Designing a minibinder against UPF0237 protein HMPREF9282_01132

A site that mixes hydrocarbon side chains, charged groups and exposed backbone poses a chemical problem: a binder must cover greasy surface while compensating polar groups for the water they lose. The target here, UPF0237 protein HMPREF9282_01132 from Bacillota, offers such a site across helix, strand and loop.

Target sequence: MKVVVTVVGVDRVGIIARVATVLAENYVNIVSINQTILDGMFNMIMMCEAKDQTALPKVQAALTAEGEALGVQIQAQHADIFLSMHRIG

Starting 93-residue minibinder: GYKVKAKPLEVRTRRAREIEREVERLARRLKRELRRKGIQLKIVQREYDGVLITEILLIYESDGSERNERRIERELERVAREVERIIRRIEGR

The two are predicted to dock like this:
């Protein structure tokens, strides 16, 4: 199952490591990581794979908690839902 | 379960693209090597305002032992030294 994780907020060292830790602990494999600074804001998109769709609400809850601790917004979505919401093509 | 060890590196440089290319070549080689040791390597780079940040992540299955944790830490330090060597070479030693 393909999952897209997005992170937006004030850049600080360690954001990637903490997000990756939550994903690893939940057996979510990180396929690719793309990040940039846009107008002083950190933006990151991770393409991920998970074995079991039923884990995504748990993963999202953990990522939301990390986002609150870091002061950033973190979302995890099924890739199919992410693509249909953004009409990429 | 699975864990992550990470190390950030920063360098002020005008040659970030060259560093990025060489680190990508290194990462492809090291990914295969580390996978044979049960370690998934991710190296992520970004440049902003003349500073190139390189973050090295090792993703691995923890067996709860301190010996394994020290092994992973040694691998992280080795990867960091390889990246630093590339940076020094390109920045003009």
């Amino acid at each position: 199952m393909k999952v897209v994780v997005t992170v937006v907020g004030v850049d600080r060292v360690g954001i990637i490591a903490r997000v990756a830790t939550v994903l690893a602990e939940n057996y979510v494999n990180i396929v690719s990581i793309n990040q940039t600074i846009l107008d002083g804001m950190f933006n990151m998109i991770m393409m991920c794979e998970a074995k079991d769709q039923t884990a995504l609400p748990k993963v999202q809850a953990a990522l939301t908690a990390e986002g609150e601790a870091l002061g950033v917004q973190i979302q995890a979505q099924h890739a199919d839902i992410f693509l249909s919401m953004h009409r990429i093509g | 379960g699975y864990k992550v060890k990470a190390k950030p590196l920063e360098v002020r440089t005008r040659r970030a693209r060259e560093i990025e290319r060489e680190v990508e070549r290194l990462a492809r080689r090291l990914k295969r090597e580390l996978r044979r040791k049960g370690i998934q390597l991710k190296i992520v780079q970004r440049e902003y305002d003349g500073v190139l940040i390189t973050e090295i992540l090792l993703i691995y299955e923890s067996d709860g032992s301190e010996r394994n944790e020290r092994r992973i830490e040694r691998e992280l330090e080795r990867v960091a030294r390889e990246v630093e060597r590339i940076i020094r070479r390109i920045e003009g030693r």

Every structure and every effect on binding described here is computed, not measured. Each mutant is made from the working design, the best binder so far, and compared with it. Mutations are always in the binder.

1. Binder Val4 rests on Ala20 and Thr21 of the target helix, and Val44, in a loop, touches target Ile16, Ile33 and Gln35. What do V4W and V44H do together?

Result: Predicted binding is much weaker, and both are discarded. No reliable pose emerges. Either ring may fit poorly where a small valine sat, but their effects cannot be separated.

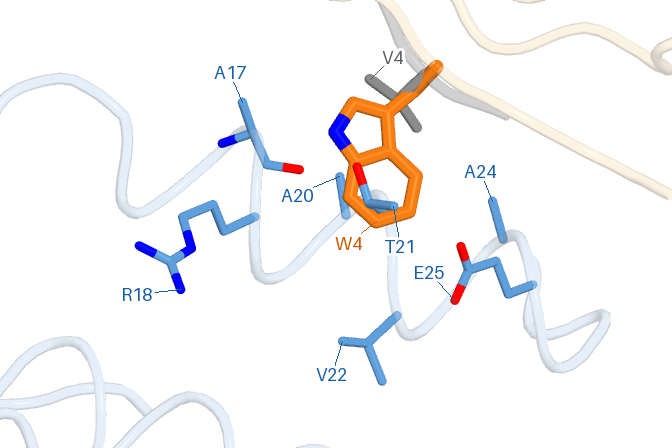
V4W is overlaid on the earlier pose near target Ala20 and Thr21, with the old side chain gray, the new one orange and target residues blue. Dashes in these pictures mark polar contacts in a single prediction; the description keeps to bonds found in a majority of the models.

2. Binder Tyr48, on strand 3, lies against target Ile37, while Thr54, on strand 4, has no lasting target contact. How do Y48R and T54I fare?

Result: The calculation favors the pair, and both enter the working design. Arg48 packs against target Asp11, forming a salt bridge and a hydrogen bond to its backbone, while Ile54 stays out of steady contact. Binder Lys42 and Ile53 gain contacts with target Ile33 and Val13 respectively, and binder Glu55 hydrogen-bonds to the target's Gly14 backbone. Charge pairing is a plausible cause, though Y48R is not tested alone.

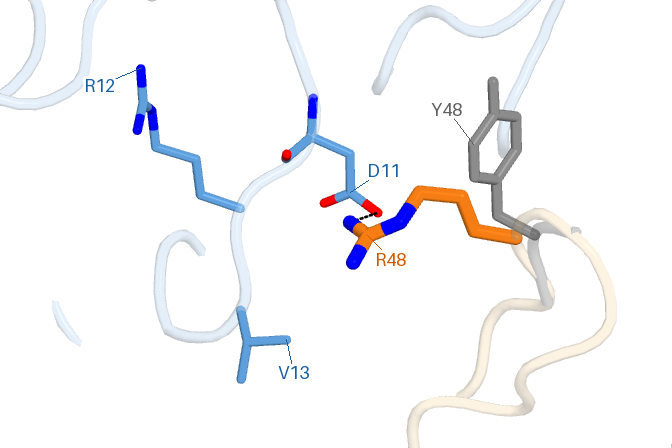
Y48R is shown with target Asp11, Arg12 and Val13, the old binder overlaid on the new pose.

3. Binder Gln45 makes a backbone hydrogen bond to target Gln35, and binder Ile53 covers target Val13. What follows from Q45L and I53K?

Result: This mutant is strongly disfavored by the calculation and dropped. Leu45 keeps the backbone bond, and Lys53 forms a salt bridge with target Asp11. However, target Val13 loses both Ile53 and Pro8 as partners, target Ile33 loses Lys42, and the Asp11 backbone loses its bond from Arg48. Another charge pair apparently cannot repay these losses.

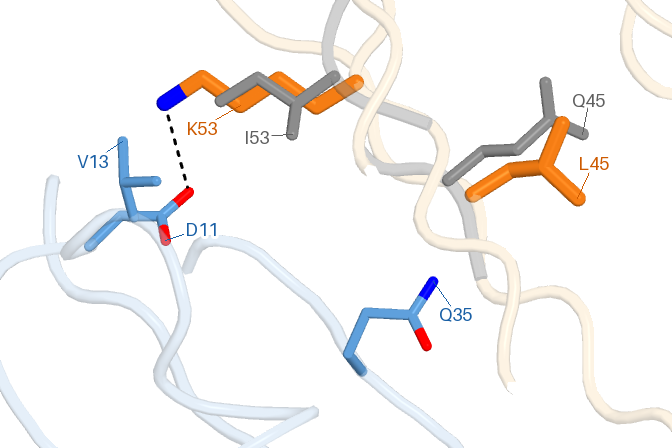
I53K and Q45L appear with target Asp11, Val13 and Gln35.

4. Binder Arg48 pairs with target Asp11, while Glu55, on strand 4, bonds to the target's Gly14 backbone and touches Ile16. What happens with R48E and E55K?

Result: The working design stays, as predicted binding is far weaker. The complex cannot be modelled confidently. Glu48 probably repels Asp11, and lysine cannot accept a backbone hydrogen bond as glutamate can.

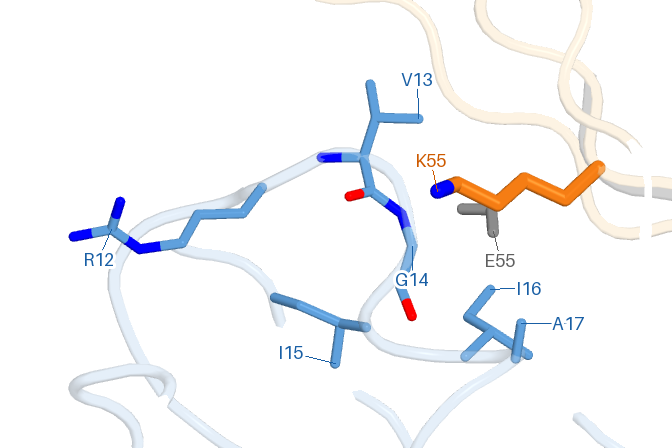
E55K is overlaid on the earlier pose beside target Arg12 through Ala17.

5. Binder Lys42, on strand 2, hydrogen-bonds to the backbone of target Val31 and leans on Ile33. What is the effect of K42F?

Result: Predicted binding is stronger, and K42F is carried forward. The ring lies along target Ile30, Val31, Ser32 and Ile33. This lone mutation earns the credit, and suggests that covering this largely hydrophobic strand is worth more than the lost hydrogen bond.

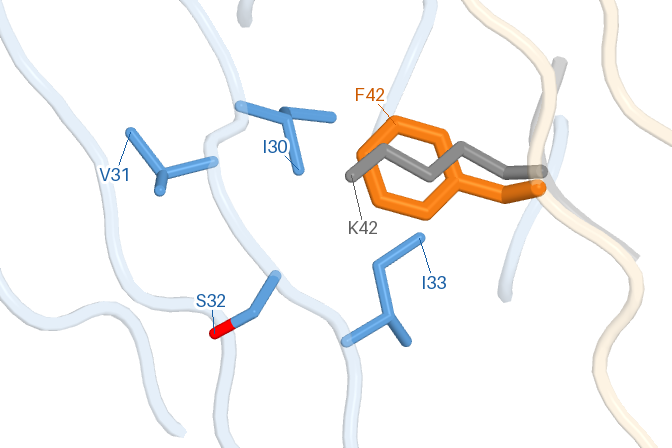
K42F is shown with target Ile30, Val31, Ser32 and Ile33.

6. With binder Arg48 still on target Asp11, and Glu55 on target Gly14 and Ile16, how do R48N and E55Y compare?

Result: The calculation heavily disfavors them, and neither is kept. Without a trustworthy pose, the reasons are inferred: asparagine lacks the charge for a salt bridge, and tyrosine may be too bulky beside the target loop.

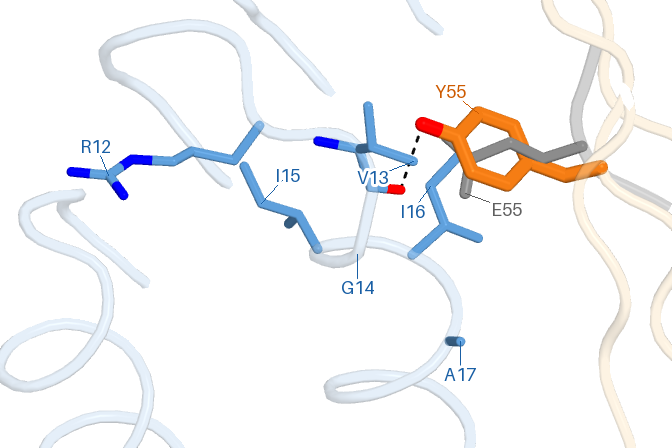
E55Y appears beside target Arg12 through Ala17.

7. Binder Phe42 covers target Ile30 through Ile33. Binder Arg46 forms a salt bridge with target Asp11 and touches Gln35, Ile37 and the target's own Phe42. What do F42Q and R46H do?

Result: Much weaker binding is predicted, with no dependable placement, so the working design stands. Glutamine presumably covers hydrophobic surface less well, and the shorter, mostly neutral histidine is unlikely to replace arginine at Asp11.

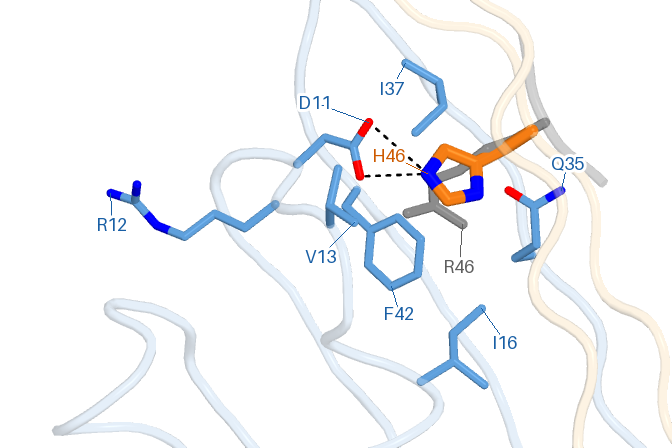
R46H is shown among target residues including Asp11, Gln35, Ile37 and Phe42.

8. Binder Tyr2, on strand 1, touches target Ala24, and binder Phe42 spans target Ile30 through Ile33. How does a mutant with Y2I and F42T fare?

Result: It is sharply disfavored by the calculation and set aside. Its binding position is uncertain. Threonine seems too small to replace the ring, although Y2I may also contribute.

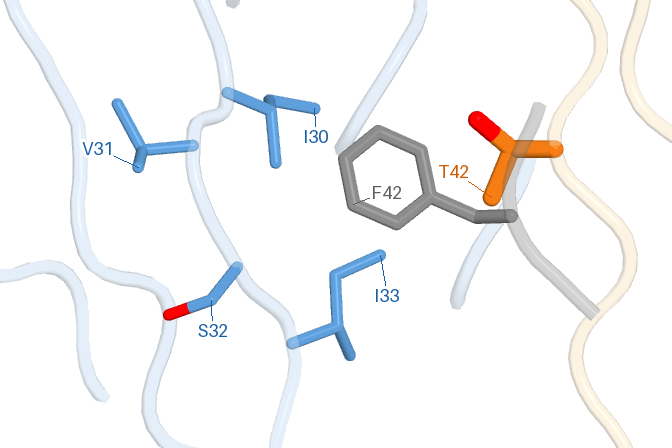
F42T appears with target Ile30 through Ile33.

9. Binder Phe42 lies along that same target strand, whereas Glu47, on strand 3, only grazes target Ile37. What comes of F42M and E47M?

Result: Predicted binding is weaker, and neither mutation is retained. Met42 reaches target Ile30 and Ile33 but misses Val31 and Ser32. Met47 remains marginal, and binder Tyr2 gains contact with target Tyr27. A flexible hydrophobic chain probably covers this strand less fully than a flat ring.

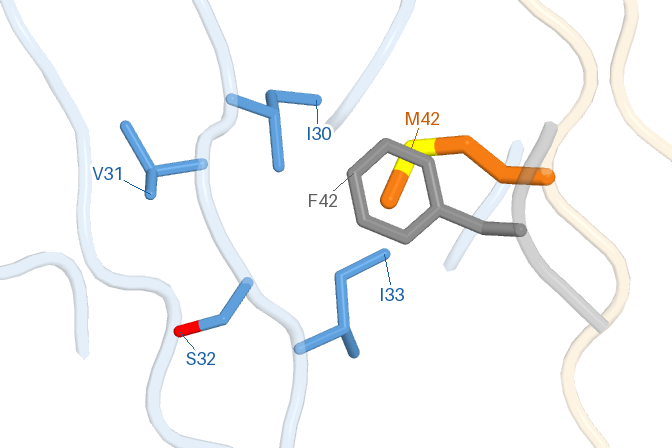
F42M is shown against target Ile30 through Ile33.

10. Binder Val44 meets target Ile16, Ile33 and Gln35. What does V44M do?

Result: Predicted binding is about the same, and valine stays. Met44 keeps Ile16 and Ile33 but loses Gln35, suggesting that this loop position accommodates a longer hydrophobic chain without profiting from it.

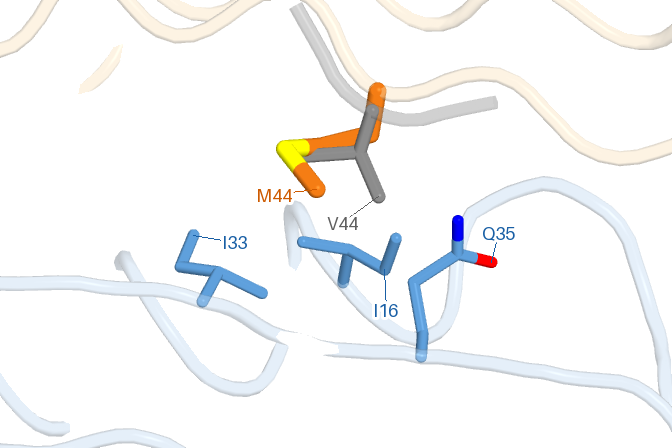
V44M appears with target Ile16, Ile33 and Gln35.

11. Binder Tyr2 touches target Ala24, and Val44 still meets target Ile16, Ile33 and Gln35. What happens with Y2N and V44P?

Result: The mutant is favored by the calculation and becomes the working design. Asn2 retains Ala24, while Pro44 touches only Ile16. Binder Glu55 gains packing against target Gly14, but binder Phe42, Arg46 and Leu57 lose target Ser32, Gln35 and Ile16 respectively. These contacts do not explain the gain. Proline may stiffen the loop in a useful shape, but neither mutation is tested alone.

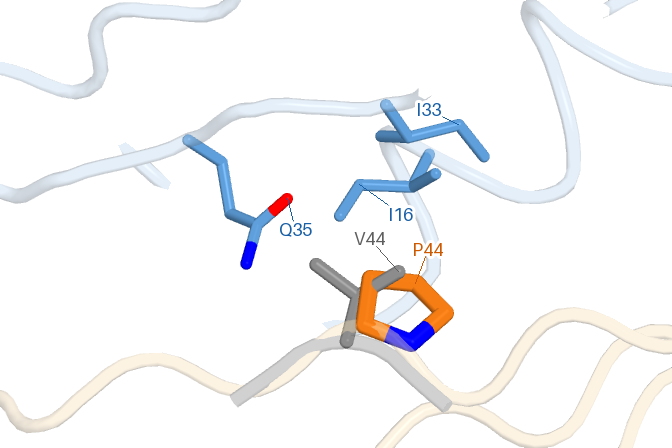
V44P is shown with target Ile16, Ile33 and Gln35.

12. Binder Glu47 only brushes target Ile37. How does E47L compare?

Result: The calculation is essentially indifferent, and Glu47 remains. Leu47 is just as peripheral, while binder Glu10 and Glu55 lose packing against target Val13 and Gly14 respectively. Position 47 seems tolerant, which points to F42M as the likelier cost in mutant 9.

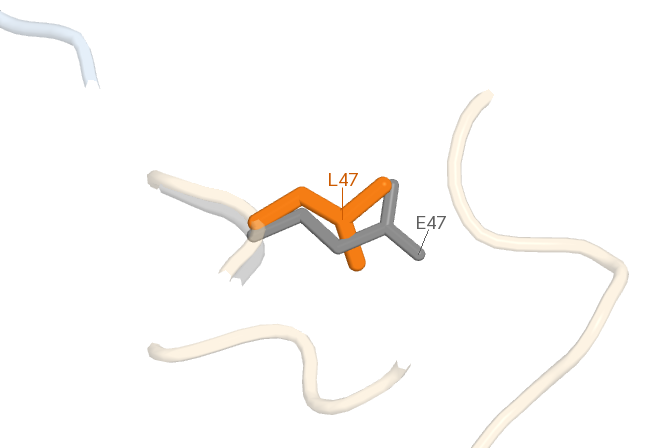
E47L is shown with no target residue near enough to draw.

13. Binder Phe42 now covers target Ile30, Val31 and Ile33, and Arg48 pairs with target Asp11. What follows from F42H and R48G?

Result: Far weaker predicted binding rules this mutant out. His42 keeps Ile30 and Ile33 but loses Val31, and Gly48 makes no lasting contact. Binder Pro44 gains target Ile33, while Glu55 loses its packing against target Gly14. The missing salt bridge, the more polar ring and a strand loosened by glycine could all contribute.

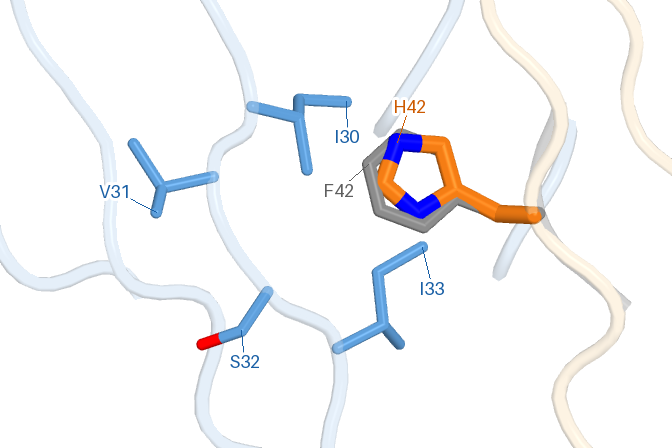
F42H appears beside target Ile30 through Ile33.

14. Binder Val4 sits on target Ala20 and Thr21, and Arg48 bridges to target Asp11. What do V4R and R48K do?

Result: They are strongly disfavored by the calculation and discarded, with no convincing pose. Since lysine preserves the charge, a long, charged Arg4 crowding the helix is the more obvious suspect, though lysine may not reproduce arginine's geometry at position 48.

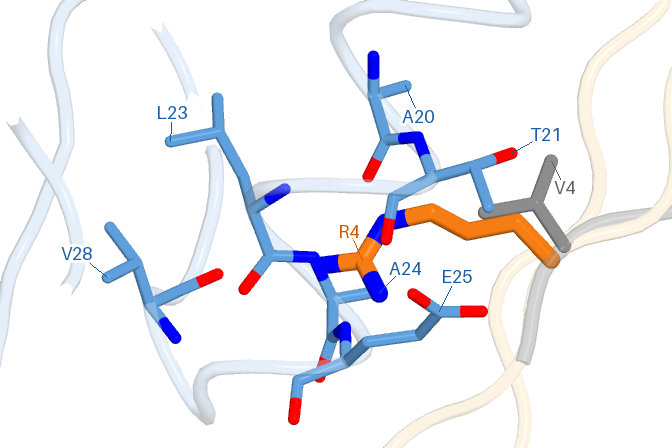
V4R is overlaid on the earlier pose near target Ala20, Thr21, Ala24 and Glu25.

15. Binder Ala6 scarcely reaches target Ala17, while Glu55 bonds to the target's Gly14 backbone and rests against Gly14 and Ile16. How do A6E and E55F fare?

Result: Predicted binding is much weaker, and the working design is unchanged. No pose is reliable. Phenylalanine cannot supply glutamate's hydrogen bond, and Glu6 may force a charge against the helix.

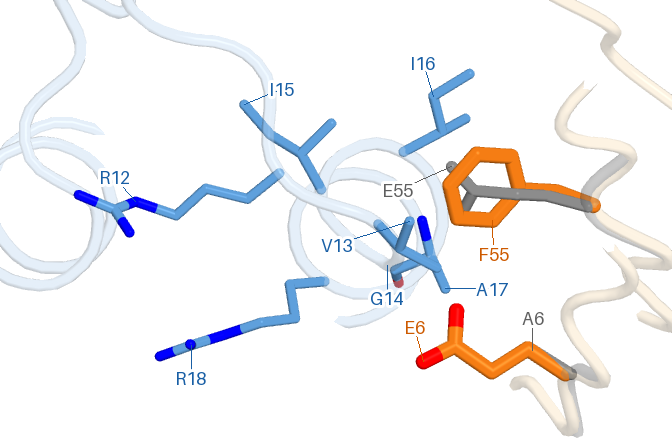
E55F and A6E are overlaid on the earlier pose beside target Arg12 through Arg18.

16. Binder Gly1 makes only glancing contact with target Tyr27. What is the effect of G1S?

Result: Predicted binding hardly changes, and glycine stays. Ser1 likewise just skims Tyr27, so this chain end probably contributes little.

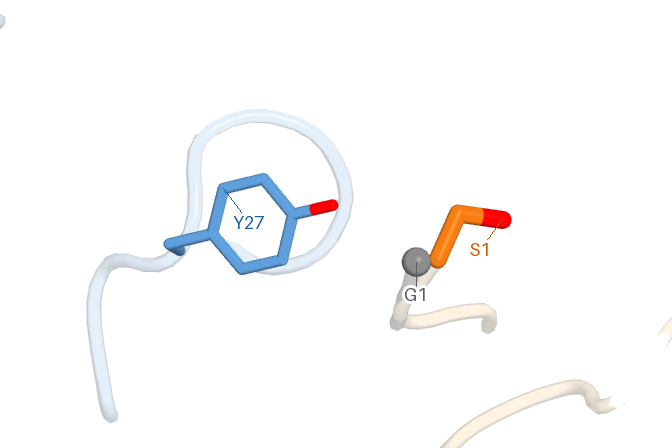
G1S is shown with target Tyr27.

The best design overall is mutant 11, carrying Y2N, K42F, V44P, Y48R and T54I. Its predicted binding is far stronger than the starting design's, and its interface is modelled with confidence.

Final sequence: GNKVKAKPLEVRTRRAREIEREVERLARRLKRELRRKGIQLFIPQRERDGVLIIEILLIYESDGSERNERRIERELERVAREVERIIRRIEGR

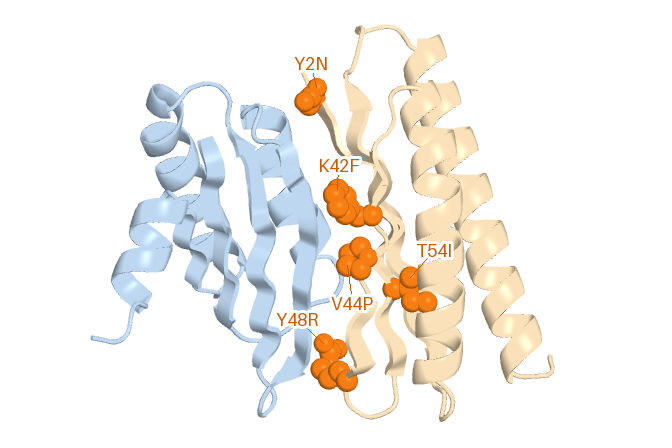
The whole final complex shows the target in pale blue and the binder in pale orange, with side chains that differ from the start as orange spheres.

The predictions favor a flat, hydrophobic ring at binder position 42, covering target Ile30, Val31 and Ile33; this is the only gain traced to a single mutation. They also favor designs with arginines at 46 and 48 beside target Asp11, glutamate at 55 to meet the target's Gly14 backbone, hydrophobic Ile53 over target Val13, and compact Val4 against the helix. Pro44 and Asn2 are favored as a pair, while positions 1 and 47 appear tolerant.

The calculations argue against smaller or polar residues at 42, bulk at 4, lysine at 53, and replacing either arginine or Glu55. Each of these cautions comes from paired mutations, so the blame on any one position remains an inference. Overall, the predicted preference is for a binder that covers the target's hydrophobic patches while giving Asp11 and the neighboring loop backbone suitable polar partners.